The target is a bacterial PIN domain-containing protein: MAFLLDSNIIIYSYSSEYEYLRALIVDESCIVSEISRVEVLGYHKLKKEEEKYVKDVFKYAPIIVPDEDVFDRAIEIRKKYNLKLGDSLIAATASVHDLEIYTRNLGDFERVIGLKCFNPIH

The starting binder is an antibody Fv: VH: EVQLVQSGAEVKKPGASVKVSCKASGYTLTDYAMHWVRQAPGQGLEWIGGIIPKFRITYYRRKFQGRVTMTADTSTSTVYMELSSLRSEDTAVYYCARVLFKSFSLRSGIAYWGQGTLVTVSS VL: DVQVTQSPSSLSASVGDRVTITCRSSQSLLFEGVKNYLSWYLHKPGKAPQLLIYDASNRASGVPDRFSGSGSGTDFTLTISSLQPEDFATYYCLQSFSWPQTFGQGTKVEIK

Predicted structure:
């Protein structure tokens, strides 16, 4: 059973408050996306130590490059559910590849019909 | 029963390419990552790279980057490794090898090995 | 690249002997306190390598009890408690923590 980490879960795993999320990153079923790498590493307020940690995560975890099928599905999702661009691409990646999305933002992702979502916080 | 059956021995000249096949049976190819490892005469084991067939994710050791391509054909349950621009130092036995656990990671132990394919590069 | 160095490079032993082989890594192989990414393999000429130990200390299925692995971080040991005739082979450790994954140079265990 493979799961896709949303960008925010990756960020939260840096903090001591959510340190238990690091077990997800080392899980044999964990997948990340190049979309999340752009979202997280491209954030202008990213602190130096956070950046170092996040770079290590994306170096460690298997990472999917979105393809034409993902972009086509993302167009459909964005049009139908009015998700932000990043969320539409993450949802499409999970949809195309039959992945469960691990996210704090269940409200947005659960609206997408057929998408499996799980909030790993708590 | 998990089995990895590799293609037969090859003799090549410098500058040529070789494509070694690894046919998997006893499991679903897309459920596990696959390594490629070689051993040159009188040398130890050397990791070449690996593939995660489900997502077509590949990792190559830097010294092989640009000369190696790993692919998977799920319809025939077969993984391939192609090594180009062959040199005499590429003479080795090449192994495909599957990870121990159902996972999309190459980091777990390497449990099931093919029988090996001797590739000889000589002028 | 992470280097793993085995010691000794070769040894001679008799059936029934206790054998220890060490593997030292240039960096810690323990990721976030969770798992040591080190495995041990047995290799005989003309045969495929065989997994003995994964995650530093876990014996693979079908591997006899005389094989054990220990250690954490940078220092790891494979122990054969009572050497058998089928155990004369070359042994390798593999680190799978850092890219590229790297094998030790091997330890040849020979009949005395």

Numbering is sequential along each chain. Binder residues carry a VH or VL label, and unlabelled residues belong to the target. All structures are predicted, and each outcome comes from comparing modelled interfaces, with nothing measured.

The site spans helices and loops. CDR-H2 lies against a mostly nonpolar patch that includes Ile31, Pro62, Ile64 and His97. CDR-H3 gathers around the acidic Glu28, with a backbone-to-backbone hydrogen bond from VH Phe104, and reaches Tyr60. CDR-L1 covers the helical residues Arg22, Val26 and Tyr60, and VL Tyr37 hydrogen-bonds to Tyr60. Each variant is compared with its parent, the best design so far.

## Variant 1: VH S103D/R107L

In CDR-H3, VH Ser103 hydrogen-bonds to Glu28, while VH Arg107 lies against Tyr60 and bonds to its backbone. With aspartate and leucine in their places, the variant ranks far worse and is dropped. The prediction yields no reliable pose, so there are no new contacts to read. Repulsion from Glu28 and loss of the arginine's hydrogen bond are both plausible causes.

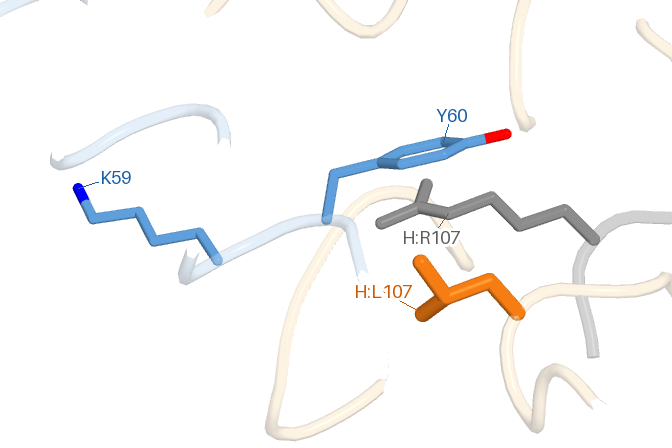
VH R107L near Lys59 and Tyr60, with the old side chain gray, the new one orange and target residues blue. Throughout, dashed lines are the polar contacts of just the one model drawn; only those that persist from model to model count as bonds in the text.

## Variant 2: VH S108K/VL E32L

VH Ser108 only grazes Glu28, and VL Glu32 forms a salt bridge with Arg22. Computed binding goes up when they become lysine and leucine, and this variant becomes the parent. VH Lys108 makes a salt bridge with Glu28 and a hydrogen bond to the Val26 backbone. VL Leu32 nestles against Arg22, Ile25 and Tyr53, while VH Ile57 leaves Pro62 and Ile63. Charge pairing and nonpolar packing could each help, but their shares cannot be separated here.

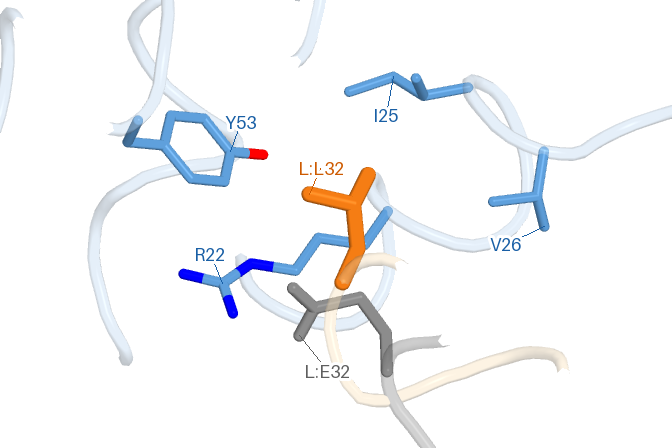
VL E32L among Arg22, Ile25, Val26 and Tyr53.

## Variant 3: VH S103G

Glycine removes the side chain of VH Ser103, a residue that now touches Glu28 and bonds to its backbone. The variant ranks far better and is carried forward. VH Gly103 hardly meets Glu28, but VH Phe104 gains contact with Ser29 and VL Trp99 bonds to the Lys59 backbone. VL Phe97 slips off Tyr60. Glycine's small size or backbone freedom probably lets the loop settle more comfortably, so a residue can matter through what it allows its neighbours to do.

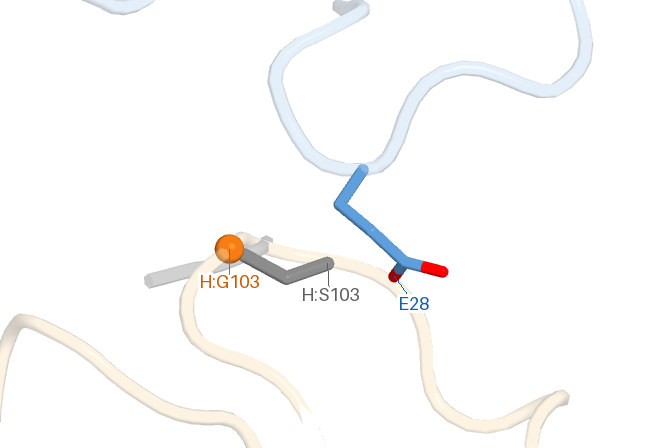
VH S103G beside Glu28.

## Variant 4: VL F97L

Leucine replaces VL Phe97, a CDR-L3 residue with no consistent target contact in the parent. Computed binding goes up, and the mutation is kept. VL Leu97 rests against Tyr60, and VL Val34 picks up Arg22. The smaller, more flexible side chain may fit beside the tyrosine more easily than a rigid ring.

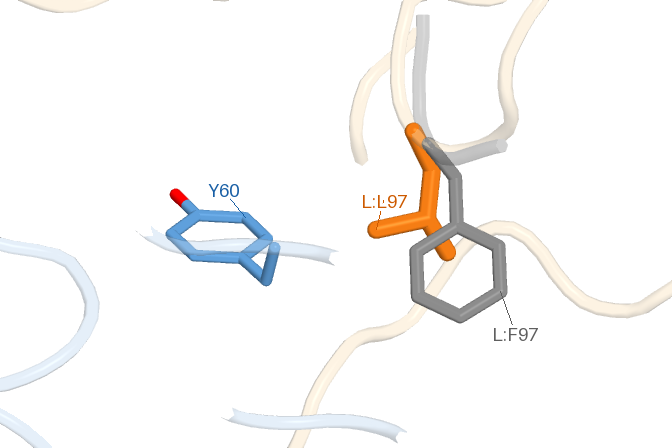
VL F97L beside Tyr60.

## Variant 5: VH G103T

VH Gly103, which only brushes Glu28, becomes threonine. This ranks far worse, so glycine stays. The threonine touches Glu28 and bonds to its backbone, but the VH Phe104 bond to Glu28 and the VL Tyr37 bond to Tyr60 disappear. VH Ile52 leaves Pro62, and VL Asp55 comes close to the like-charged Glu28. A branched side chain seems to shift the loop, buying a local bond at the expense of the wider fit.

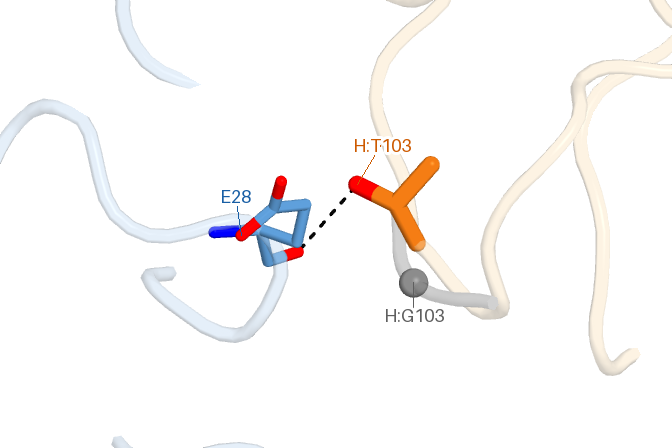
VH G103T beside Glu28.

## Variant 6: VH K54E/VL F31L

VH Lys54 just reaches His97, whereas VL Phe31 spreads over Val26, Asp56 and Tyr60. Changing them to glutamate and leucine sends computed binding sharply down, and neither is kept. VH Glu54 has no stable partner, VL Leu31 misses Asp56, and VL Tyr37 loses Tyr60 altogether. The phenyl ring may organize the packing around Tyr60, although the charge reversal could also contribute.

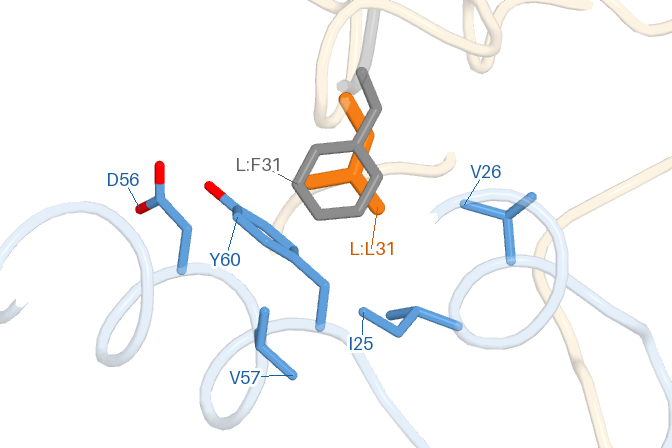
VL F31L with Ile25, Val26, Asp56, Val57 and Tyr60.

## Variant 7: VH Y59F/VL L32E

VH Tyr59, which skims Ala61 and Pro62, loses its hydroxyl. VL Leu32, lying against Arg22, Ile25 and Tyr53, returns to glutamate. The pair ranks worse and is set aside. VH Phe59 makes no lasting contact. VL Glu32 keeps Tyr53 and forms a backbone hydrogen bond with Arg22, but loses Ile25 and sits near Asp56. Repulsion between the acids is a likely cost, consistent with variant 2, though neither variant isolates this position.

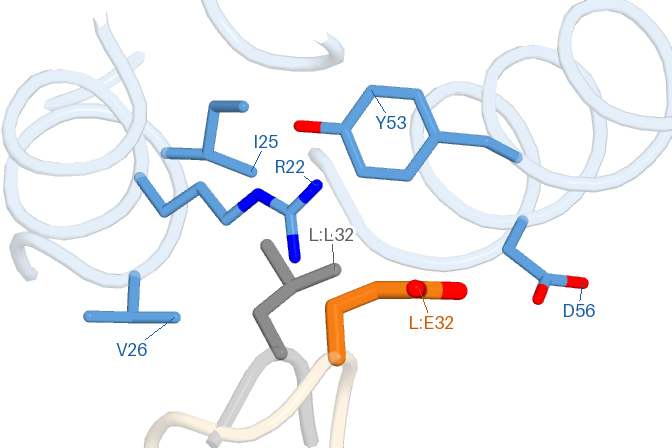
VL L32E with Arg22, Ile25, Val26, Tyr53 and Asp56.

## Variant 8: VH R107A

Alanine trims back VH Arg107, which lies on Tyr60 and bonds to its backbone. Computed binding goes down, and the parent stands. VH Ala107 still touches Tyr60, but a methyl group cannot donate a hydrogen bond, which probably explains the loss.

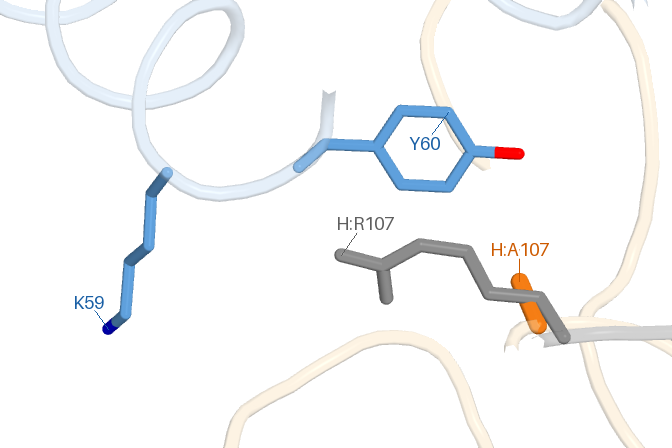
VH R107A near Lys59 and Tyr60.

## Variant 9: VH I52S

In CDR-H2, VH Ile52 sits against Pro62. Serine here ranks worse and is not retained. It has no dependable contact with the target, and VL Tyr37 also comes away from Tyr60. A small polar side chain covers the proline ring poorly, and losing that support may loosen the neighbouring part of the interface.

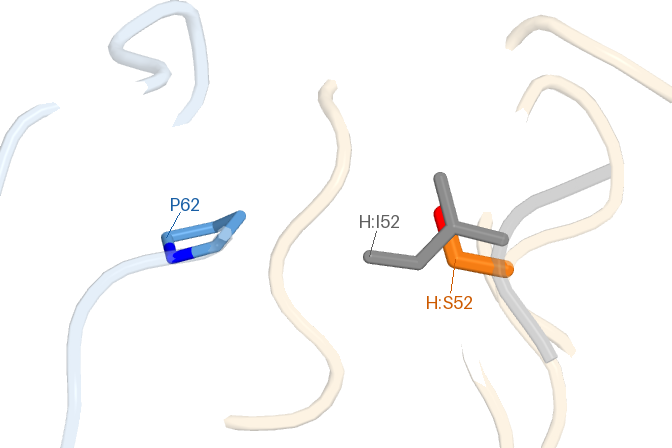
VH I52S near Pro62.

## Variant 10: VH S105D/VL L97V

VH Ser105 touches Glu28, and VL Leu97 touches Tyr60. With aspartate and valine, computed binding goes down, leaving the parent unchanged. VH Asp105 remains against Glu28, VL Val97 scarcely reaches Tyr60, and both VH Arg107 and VL Tyr37 lose their hydrogen bonds to Tyr60. The cause could be one acid placed beside another, the shorter reach of valine, or both.

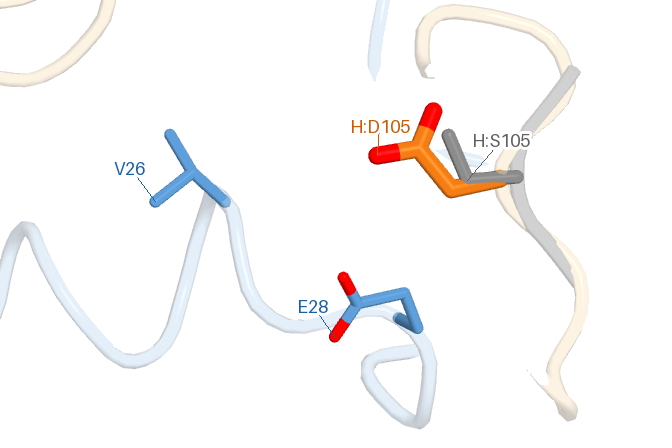
VH S105D near Val26 and Glu28.

## Variant 11: VH K108Y

Tyrosine replaces VH Lys108, the salt-bridge partner of Glu28. The result ranks worse, so lysine remains. VH Tyr108 touches Glu28 and bonds to its backbone, but cannot pair with its charge. The hydrogen bonds from VH Phe104 and VL Tyr37 are lost, as is the VH Ile52 contact with Pro62. Both the missing charge and the added bulk probably count.

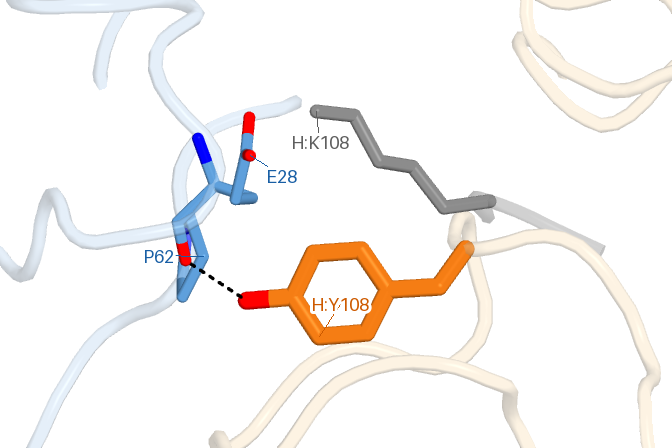
VH K108Y with Glu28 and Pro62, the old binder superimposed on the new pose.

## Variant 12: VL L29E

VL Leu29, in CDR-L1 but without a regular target contact, becomes glutamate. Computed binding is essentially unchanged, and the parent is retained. The glutamate finds no partner either, although VL Val34 loses Arg22. This position presumably lies too far from the target for its charge to matter much.

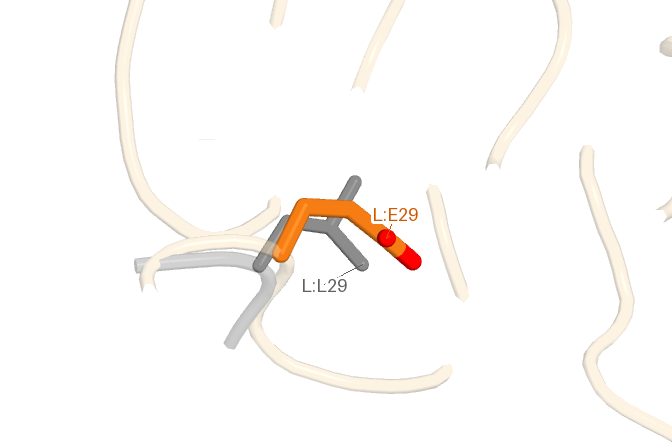
VL L29E, with no target residue near enough to be drawn.

## Variant 13: VH F55Y

This mutation adds a hydroxyl to VH Phe55, which lies against Ile31, Ile64 and His97. It ranks worse and is dropped. VH Tyr55 touches the same residues, so the contacts do not explain the result. One possibility is the cost of burying a polar group in a mostly nonpolar patch.

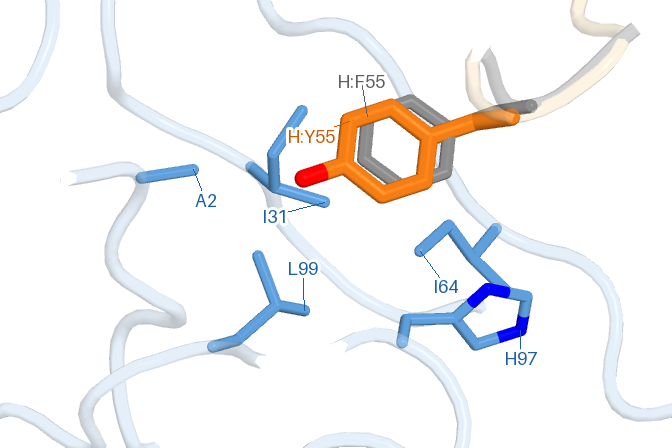
VH F55Y among Ala2, Ile31, Ile64, His97 and Leu99.

## Variant 14: VH F55Q

Glutamine now replaces the same ring on Ile31, Ile64 and His97. Computed binding goes down steeply, and phenylalanine stays. VH Gln55 keeps only Ile64. VH Lys54 moves onto His97, VH Ile52 leaves Pro62, and VH Phe104 gains Ile64 while losing Ala2 and its backbone bond with Glu28. The patch appears to need a large nonpolar group, without which the neighbouring contacts rearrange.

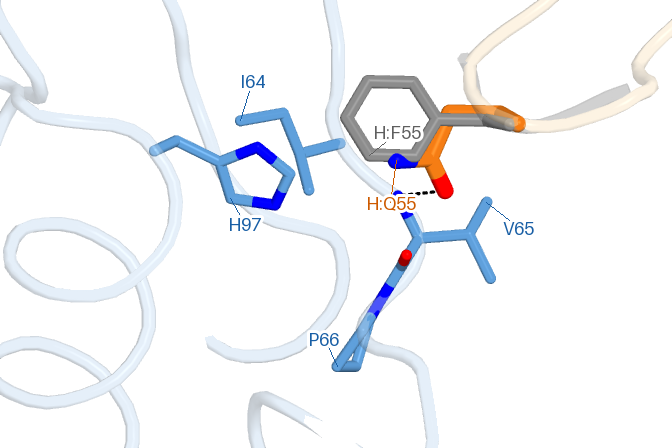
VH F55Q with Ile64, Val65, Pro66 and His97, the old binder superimposed on the new pose.

## Variant 15: VH R107V

Valine takes the place of VH Arg107, which touches Tyr60 and bonds to its backbone. The variant ranks far worse and is not kept. Like alanine, valine retains the contact without the hydrogen bond, and VL Val34 also loses Arg22. That second loss is tolerated in variant 12, so the contacts do not account for the larger drop. Branching close to the backbone may strain CDR-H3.

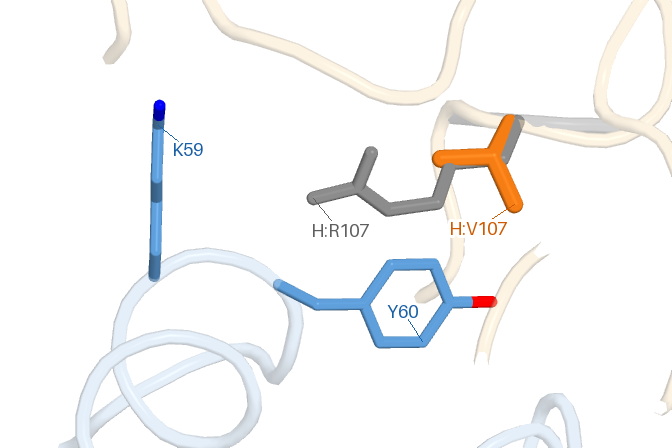
VH R107V near Lys59 and Tyr60.

## What the predictions favor

The best design is variant 4, which carries VH S103G/S108K and VL E32L/F97L and ranks far better than the start: VH: EVQLVQSGAEVKKPGASVKVSCKASGYTLTDYAMHWVRQAPGQGLEWIGGIIPKFRITYYRRKFQGRVTMTADTSTSTVYMELSSLRSEDTAVYYCARVLFKGFSLRKGIAYWGQGTLVTVSS VL: DVQVTQSPSSLSASVGDRVTITCRSSQSLLFLGVKNYLSWYLHKPGKAPQLLIYDASNRASGVPDRFSGSGSGTDFTLTISSLQPEDFATYYCLQSLSWPQTFGQGTKVEIK

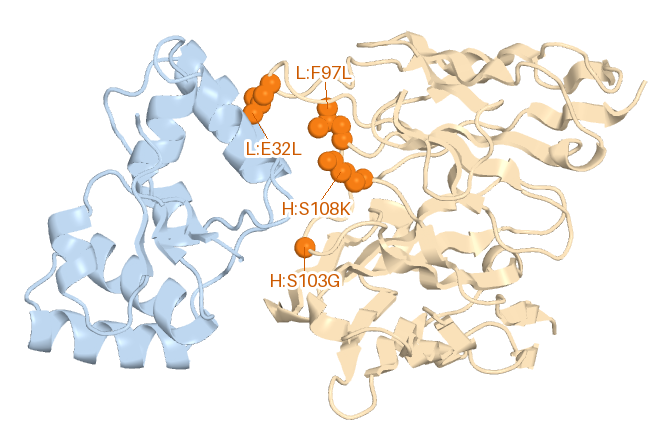
The whole final complex, with the target pale blue, the binder pale orange and side chains that differ from the start as orange spheres.

Around Glu28, the predictions favor a positive charge at VH 108 and glycine at VH 103, with VH Phe104 holding its backbone bond. On the nonpolar patch, they favor phenylalanine at VH 55, against Ile31 and Ile64, and isoleucine at VH 52, against Pro62. Tyr60 is best served by arginine at VH 107, leucine at VL 97 and a hydrogen bond from VL Tyr37. An aromatic ring at VL 31 and a nonpolar side chain at VL 32 also appear suitable, though that evidence comes only from paired mutations.

The predictions disfavor polar substitutions at VH 52 and VH 55, added bulk at VH 103, short nonpolar residues at VH 107 and tyrosine at VH 108. Less certainly, they also disfavor acids next to Glu28 or Asp56. A new hydrogen bond is not enough by itself: variants that gain one while losing the established bonds to Glu28 or Tyr60 rank worse when those lost bonds come from VH Phe104 or VL Tyr37.